# Reading a nanobody interface on a Cytophagales monooxygenase

The starting design is a nanobody (VHH) modelled against an antibiotic biosynthesis monooxygenase from Cytophagales. Every structure and effect described here is computed, and nothing is measured.

Target sequence: MSLLLIANITAKPGCGPDLKPALLELVEAVRTEPACLLYELYESTESPDRFIMHERWPDQAGLDAHNQMPHMAAFQQKAGSLLDDVTLTKVEQ

Starting nanobody: QVQLVESGGGMVQPGGSLRLSCAASGFTFGGHFMHWVRRAPGKGPEWVSTIDLDGGTTYYADSVKGRFTISRDNAKNTLYLQMNSLKPEDTALYYCAKQIFLFSFNVGDFKYWGQGTQVTVSS

This is the structural model for those sequences.
Amino acid sequence: MSLLLIANITAKPGCGPDLKPALLELVEAVRTEPACLLYELYESTESPDRFIMHERWPDQAGLDAHNQMPHMAAFQQKAGSLLDDVTLTKVEQ
Amino acid sequence: QVQLVESGGGMVQPGGSLRLSCAASGFTFGGHFMHWVRRAPGKGPEWVSTIDLDGGTTYYADSVKGRFTISRDNAKNTLYLQMNSLKPEDTALYYCAKQIFLFSFNVGDFKYWGQGTQVTVSS
């Protein structure tokens, strides 16, 4: 059974272009995690400040490990001020 | 705008119980991990408990494990903390908290806090 996770990422107004390179860096780091089954960034055609991260994890333990990785804290420290909000949807399969 | 309002605090004797509530508004409550944090007199903030989006996974500090139960009702946009077997060291101002990015047990990452509700366990 795997977990599908959709992160709706909203940058502060006008900050999307600055946020995107940081998100791409994060993608590369996350894909090195043993538990990562899918981690793919999408950007909105309607707004440069809106993104989706499409993720798949094998179970809750894998997702928990991901959330505790140093590169997640590093991203928050580097780019957290560019974020307005991140709203999550989690679906078990 | 994000609003978090705690309630249900009070005075109890050691061994007693309290149930805290946190009414949330201004954001999609069910799309966020939610946290309880406490601040004892003269001390910095201490993470207490975290709950995932649907309540399927819960996390507790070692000091409260087995005594406290976090829960949520997403239909009512409300977070709860059931506190049993209370001890004098549980005396603190209790806050519910939200972060912007990822869930974390680090109180420095919590962006939005309520005003808190006082819990006093008299010896």

Numbering is sequential along each chain, not by an antibody scheme. The binder lies along a target strand, with backbone hydrogen bonds from its G31 (CDR1) to target L88 and from its I100 (CDR3) to target V86. Binder D52 and K98 form salt bridges with target K90 and D85, respectively. Binder F101, L102 and F103 reach the neighbouring helical surface.

Each round makes replacements in the parent sequence, the best design up to that point.

## Round 1: Y59N

Y59N, in CDR2, leaves predicted affinity about the same, and the parent sequence stays. The tyrosine hydrogen-bonds to target D64, whereas asparagine finds no lasting partner. That bond therefore seems to contribute little.

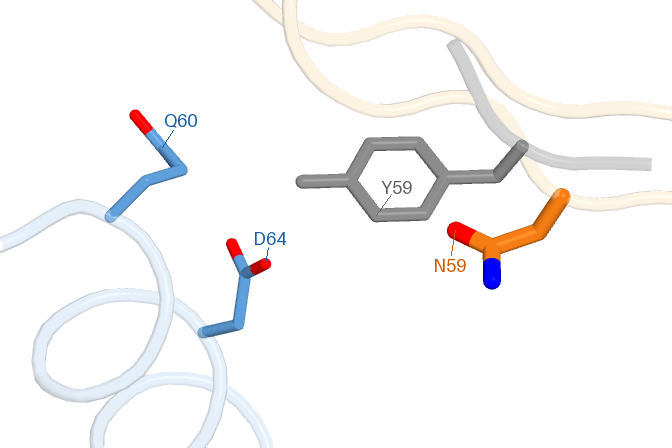
Y59N near target Q60 and D64, with the old side chain gray, the new one orange and target residues blue. Each close-up shows one of several predicted models, with close polar atoms joined by dashes; only those that persist from model to model count as bonds in the text.

## Round 2: I100W

I100W, in CDR3, comes out behind in the prediction and is dropped. Isoleucine rests against target L83 and D85 while its backbone pairs with V86. Tryptophan cannot be placed reliably, so excess bulk is only a possible explanation.

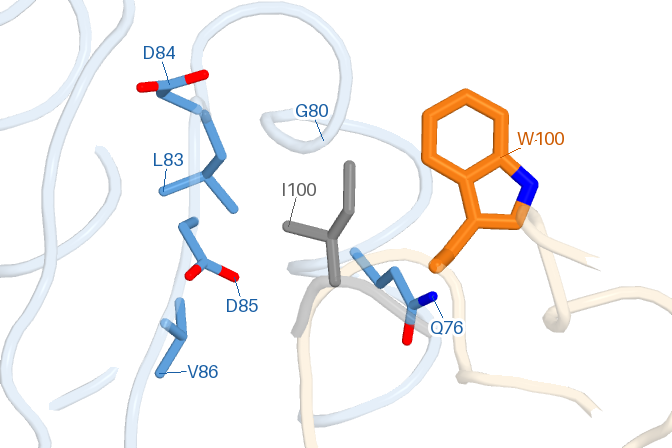
I100W among target Q76, L83, D85 and V86.

## Round 3: F105R

The predicted effect of F105R, in CDR3, is positive, and it enters the parent sequence. Neither residue keeps a steady contact with the target. Binder H32 gains a hydrogen bond to target T87 and loses one to D85, but the contacts do not clearly explain the gain.

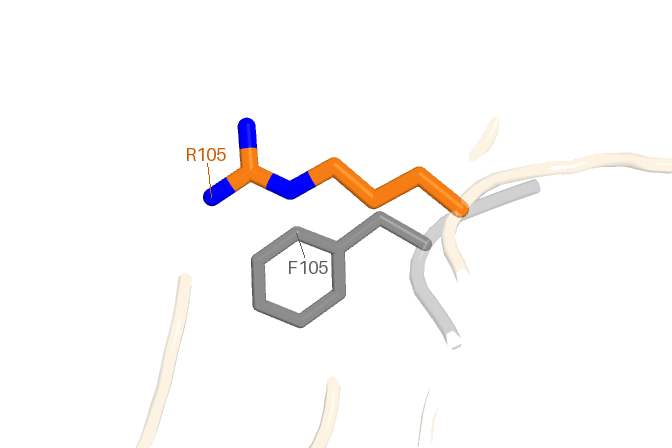
F105R, with the old binder laid onto the new pose and no target residue close enough to draw.

## Round 4: L102F

With L102F, in CDR3, predicted affinity is lower, so leucine stays. Leucine touches target M72; phenylalanine extends across M72, A73 and Q76. Binder F101 already lies against M72 and Q76, so the adjacent rings may compete for room.

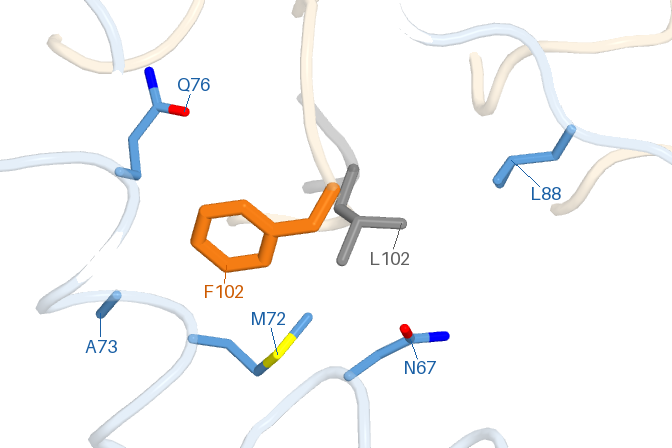
L102F beside target M72, A73 and Q76.

## Round 5: L53V and D54K

L53V and D54K change CDR2 together, and the modelled interface deteriorates. Neither is kept. Leucine sits against target L88, while the shorter valine only grazes L88 and K90. Binder D54 forms a salt bridge with target K90; lysine instead bonds to its backbone, bringing like charges nearer. Either replacement could account for the loss.

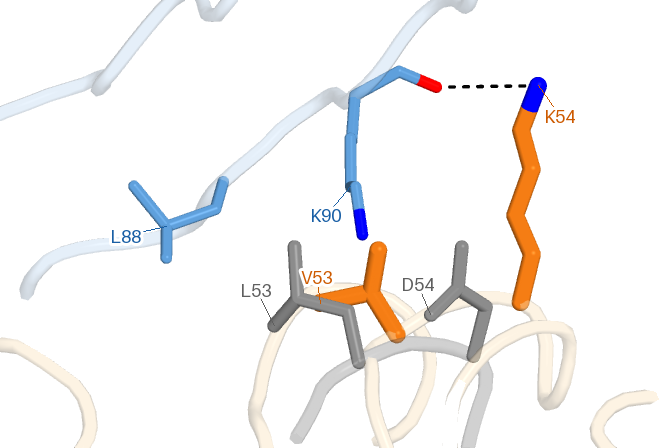
L53V and D54K beside target L88 and K90.

## Round 6: G31N

G31N, in CDR1, has a strongly negative predicted effect and is discarded. Asparagine preserves the backbone pairing with target L88, adds a hydrogen bond there and leans on T87. However, binder T28 loses its contact with target T87, and binder H32 its hydrogen bond to it. The new side chain probably displaces its neighbours.

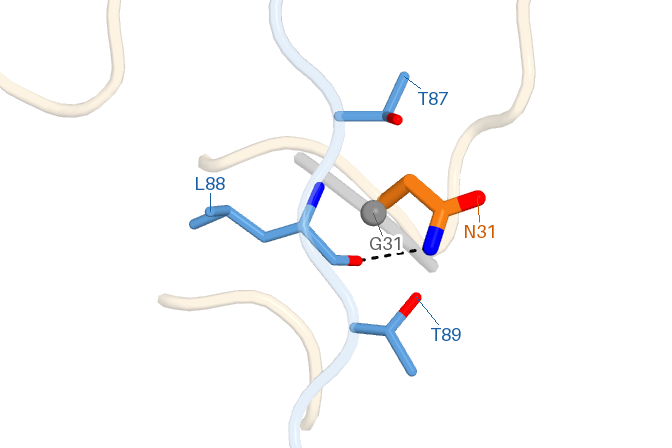
G31N alongside target T87, L88 and T89.

## Round 7: T28I and F101G

T28I in CDR1 and F101G in CDR3 together come out ahead in the prediction, and both are carried forward. Isoleucine touches target T87, as threonine does. Binder F101 covers target M72, F75, Q76 and L83, whereas glycine only skims Q76, L83 and V86.

Meanwhile, binder L102 reaches target F75, and binder I100 gains a backbone hydrogen bond to target Q76. Removing the ring may let the loop settle closer, although this round cannot divide the credit between the replacements.

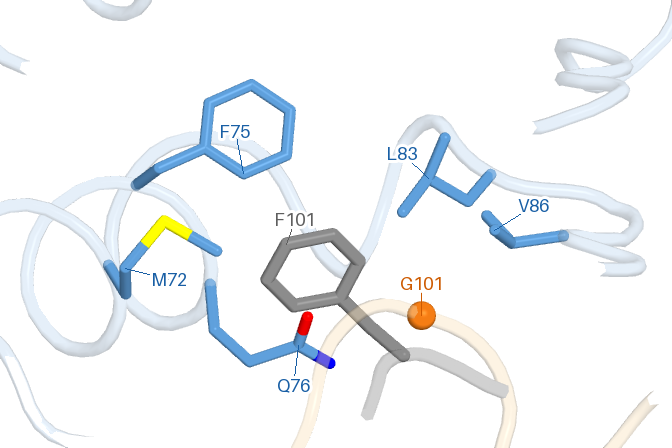
F101G among target M72, F75, Q76, L83 and V86.

## Round 8: H32Y

After H32Y, in CDR1, predicted affinity is far lower, and histidine remains. Histidine hydrogen-bonds to target T87 and the backbone of V86. Tyrosine bonds to D85 and T87 but misses that backbone. Binder I28 and I100 also lose packing, suggesting that the longer ring disturbs the fit along the strand.

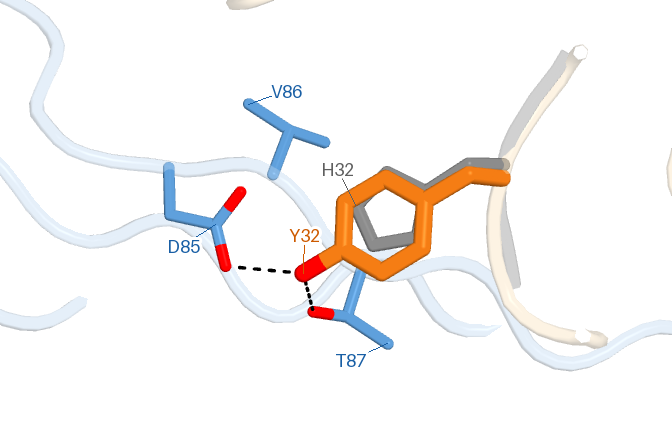
H32Y alongside target D85, V86 and T87.

## Round 9: L53Q

L53Q, in CDR2, comes out far behind in the prediction and is not retained. Both side chains lie against target L88, so the contacts alone do not explain the drop. Plausibly, glutamine's amide sheds water there without gaining a hydrogen bond in return.

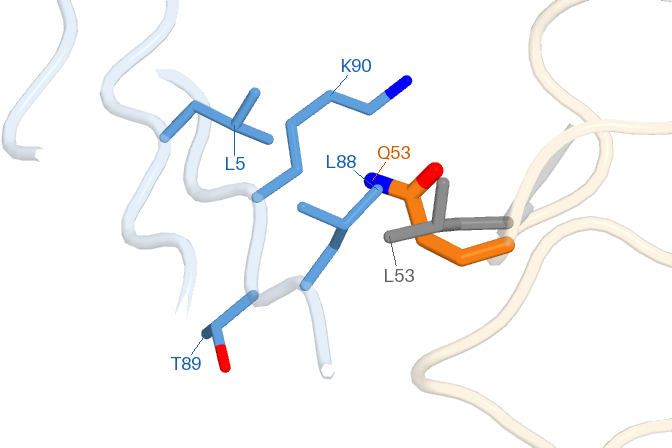
L53Q near target L5, L88, T89 and K90.

## Round 10: I100L and G101A

With I100L and G101A in CDR3, the modelled interface deteriorates sharply, and the parent sequence stands. Leucine keeps isoleucine's contacts with target L83 and D84 but loses the backbone hydrogen bond to Q76, as does binder L102. Alanine presses against target Q76, which glycine only brushes. The added methyl, the altered branching or both may shift the loop.

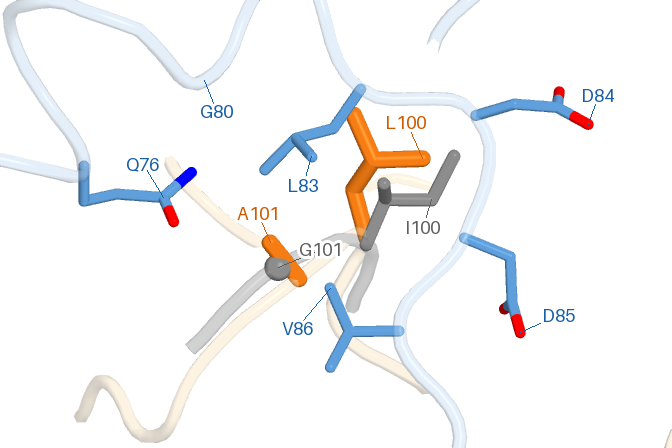
I100L and G101A near target Q76, L83 and D84.

## Round 11: L102F

L102F, applied to the current parent sequence, gives higher predicted affinity and is adopted. Leucine contacts target M72 and F75 and makes a backbone hydrogen bond to Q76. Phenylalanine gives up that bond but reaches I9 and V86 as well, spanning a hydrophobic pocket.

Compare round 4, where the same replacement sits beside binder F101. Glycine at 101 probably leaves the ring room to enter, so a replacement's value can depend on its neighbours.

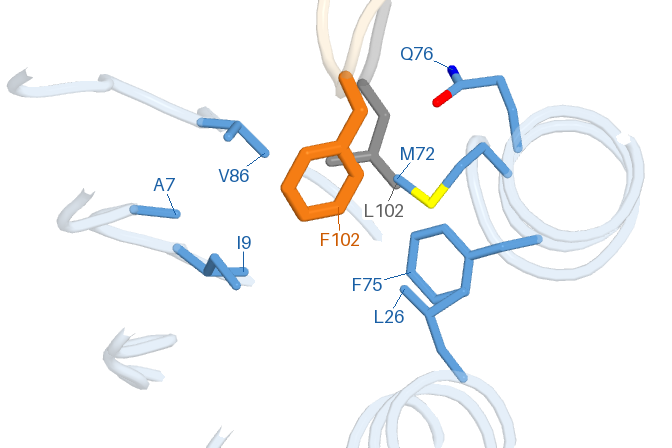
L102F among target I9, M72, F75 and V86.

## Round 12: G101F

The predicted effect of G101F is strongly negative, so glycine stays. The restored ring covers target M72, F75, Q76 and L83. Binder F102 loses target I9 and F75, and binder I100 loses its bond to target Q76. This single replacement supports the idea that the rings compete.

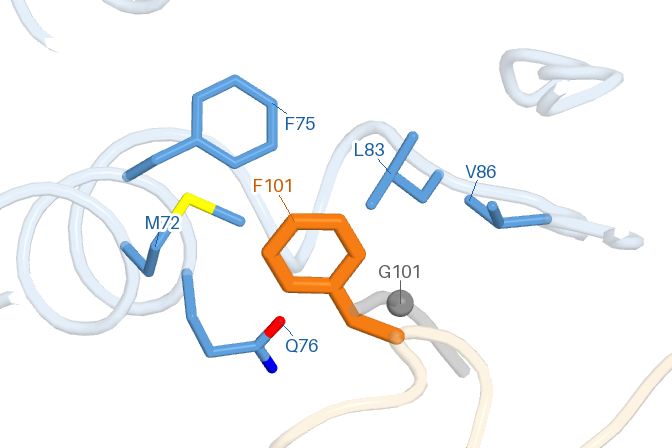
G101F among target M72, F75, Q76 and L83.

## Round 13: G31M

G31M, in CDR1, leaves predicted affinity much lower and is rejected. Methionine keeps glycine's backbone pairing and adds packing against target T87 and L88. Yet binder I28 loses its contact with target T87, and binder H32 its hydrogen bond there. Polar asparagine behaves similarly, which points to lack of space.

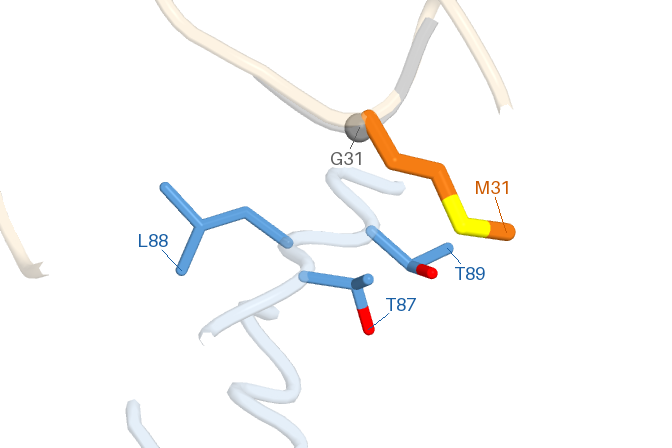
G31M alongside target T87, L88 and T89.

## Round 14: H32A

H32A comes out behind in the prediction and is set aside. Alanine makes no stable target contact, forfeiting histidine's hydrogen bonds to target V86 and T87. Taken with H32Y, this suggests that the position needs polar atoms at a particular reach.

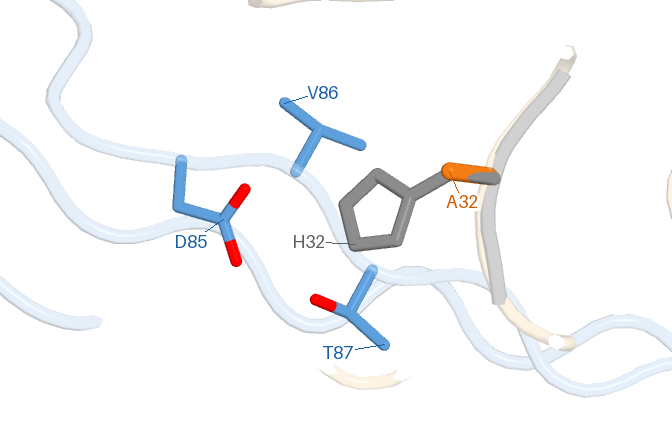
H32A alongside target D85, V86 and T87.

## Round 15: G101E

With G101E the modelled interface deteriorates greatly, and the parent sequence is unchanged. Glutamate rests on target Q76, and binder I100 again loses its backbone hydrogen bond there. Binder D52 also loses its bond to target Q60. As with phenylalanine, a side chain at 101 seems to obstruct the loop's approach.

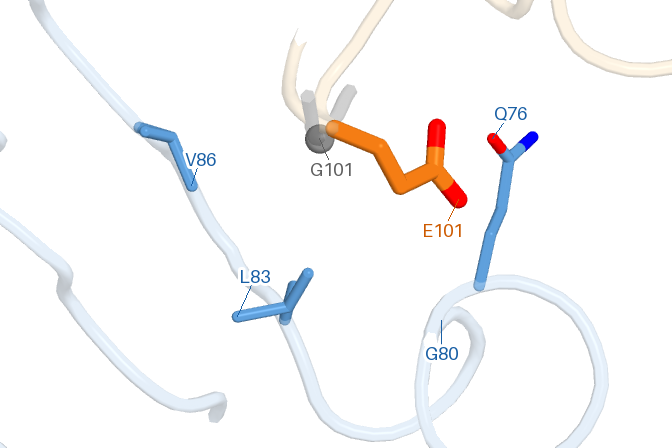
G101E near target Q76, G80, L83 and V86.

## Round 16: F103L

F103L, in CDR3, has a negative predicted effect and is not kept. Phenylalanine spans target N67 and Q68, while leucine reaches only N67. Binder F102 gains a backbone hydrogen bond to target Q76 but loses I9, so the broad ring at 103 may help hold its neighbour in the pocket.

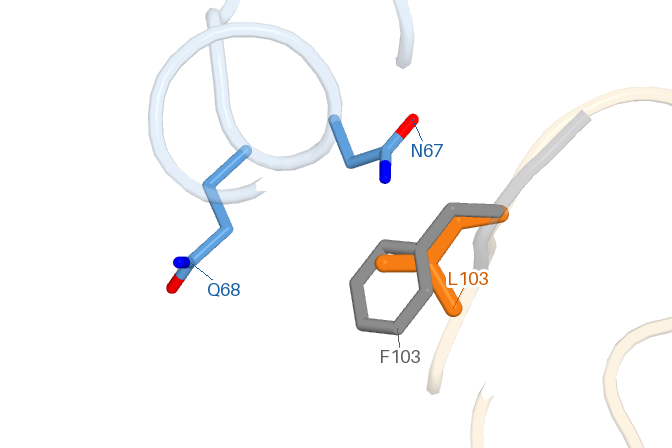
F103L beside target N67 and Q68.

## The best design and what the target wants

The best design is that of round 11, carrying T28I, F101G, L102F and F105R. It comes out far ahead of the start in the prediction, with a confidently modelled interface.

Final nanobody: QVQLVESGGGMVQPGGSLRLSCAASGFIFGGHFMHWVRRAPGKGPEWVSTIDLDGGTTYYADSVKGRFTISRDNAKNTLYLQMNSLKPEDTALYYCAKQIGFFSRNVGDFKYWGQGTQVTVSS

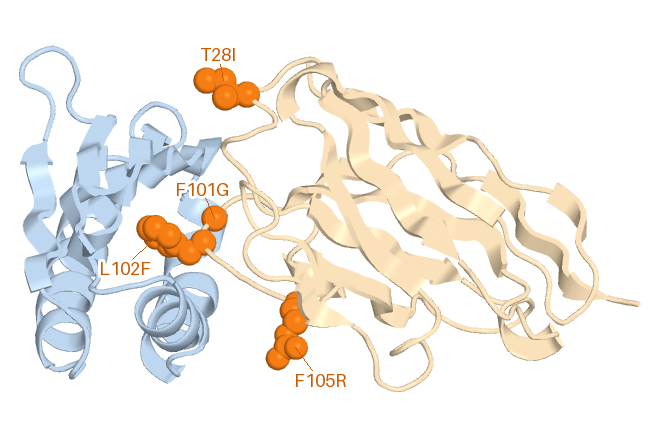
The final complex, with the target pale blue, the binder pale orange and side chains that differ from the start as orange spheres.

Along the target strand, the predictions favor a close fit: glycine at binder position 31, paired with target L88, and histidine at 32, bonded to target V86 and T87. They favor leucine at binder 53 against target L88. The best design also retains salt bridges from binder D52 and D54 to target K90 and from binder K98 to target D85, though none is tested alone.

In the binder's CDR3, the predictions favor isoleucine at 100, glycine at 101 and phenylalanine at both 102 and 103. The ring at 102 occupies the target's I9, M72, F75 and V86 pocket, while that at 103 covers N67 and Q68. Binder R105 is favored for unclear reasons, the separate contribution of I28 is unknown, and position 59 tolerates asparagine.

The predictions disfavor side chains at binder positions 31 and 101, a much larger or smaller residue at 32, a polar one at 53 and tryptophan at 100. Above all, they argue against adding contacts that push neighbouring residues out of place.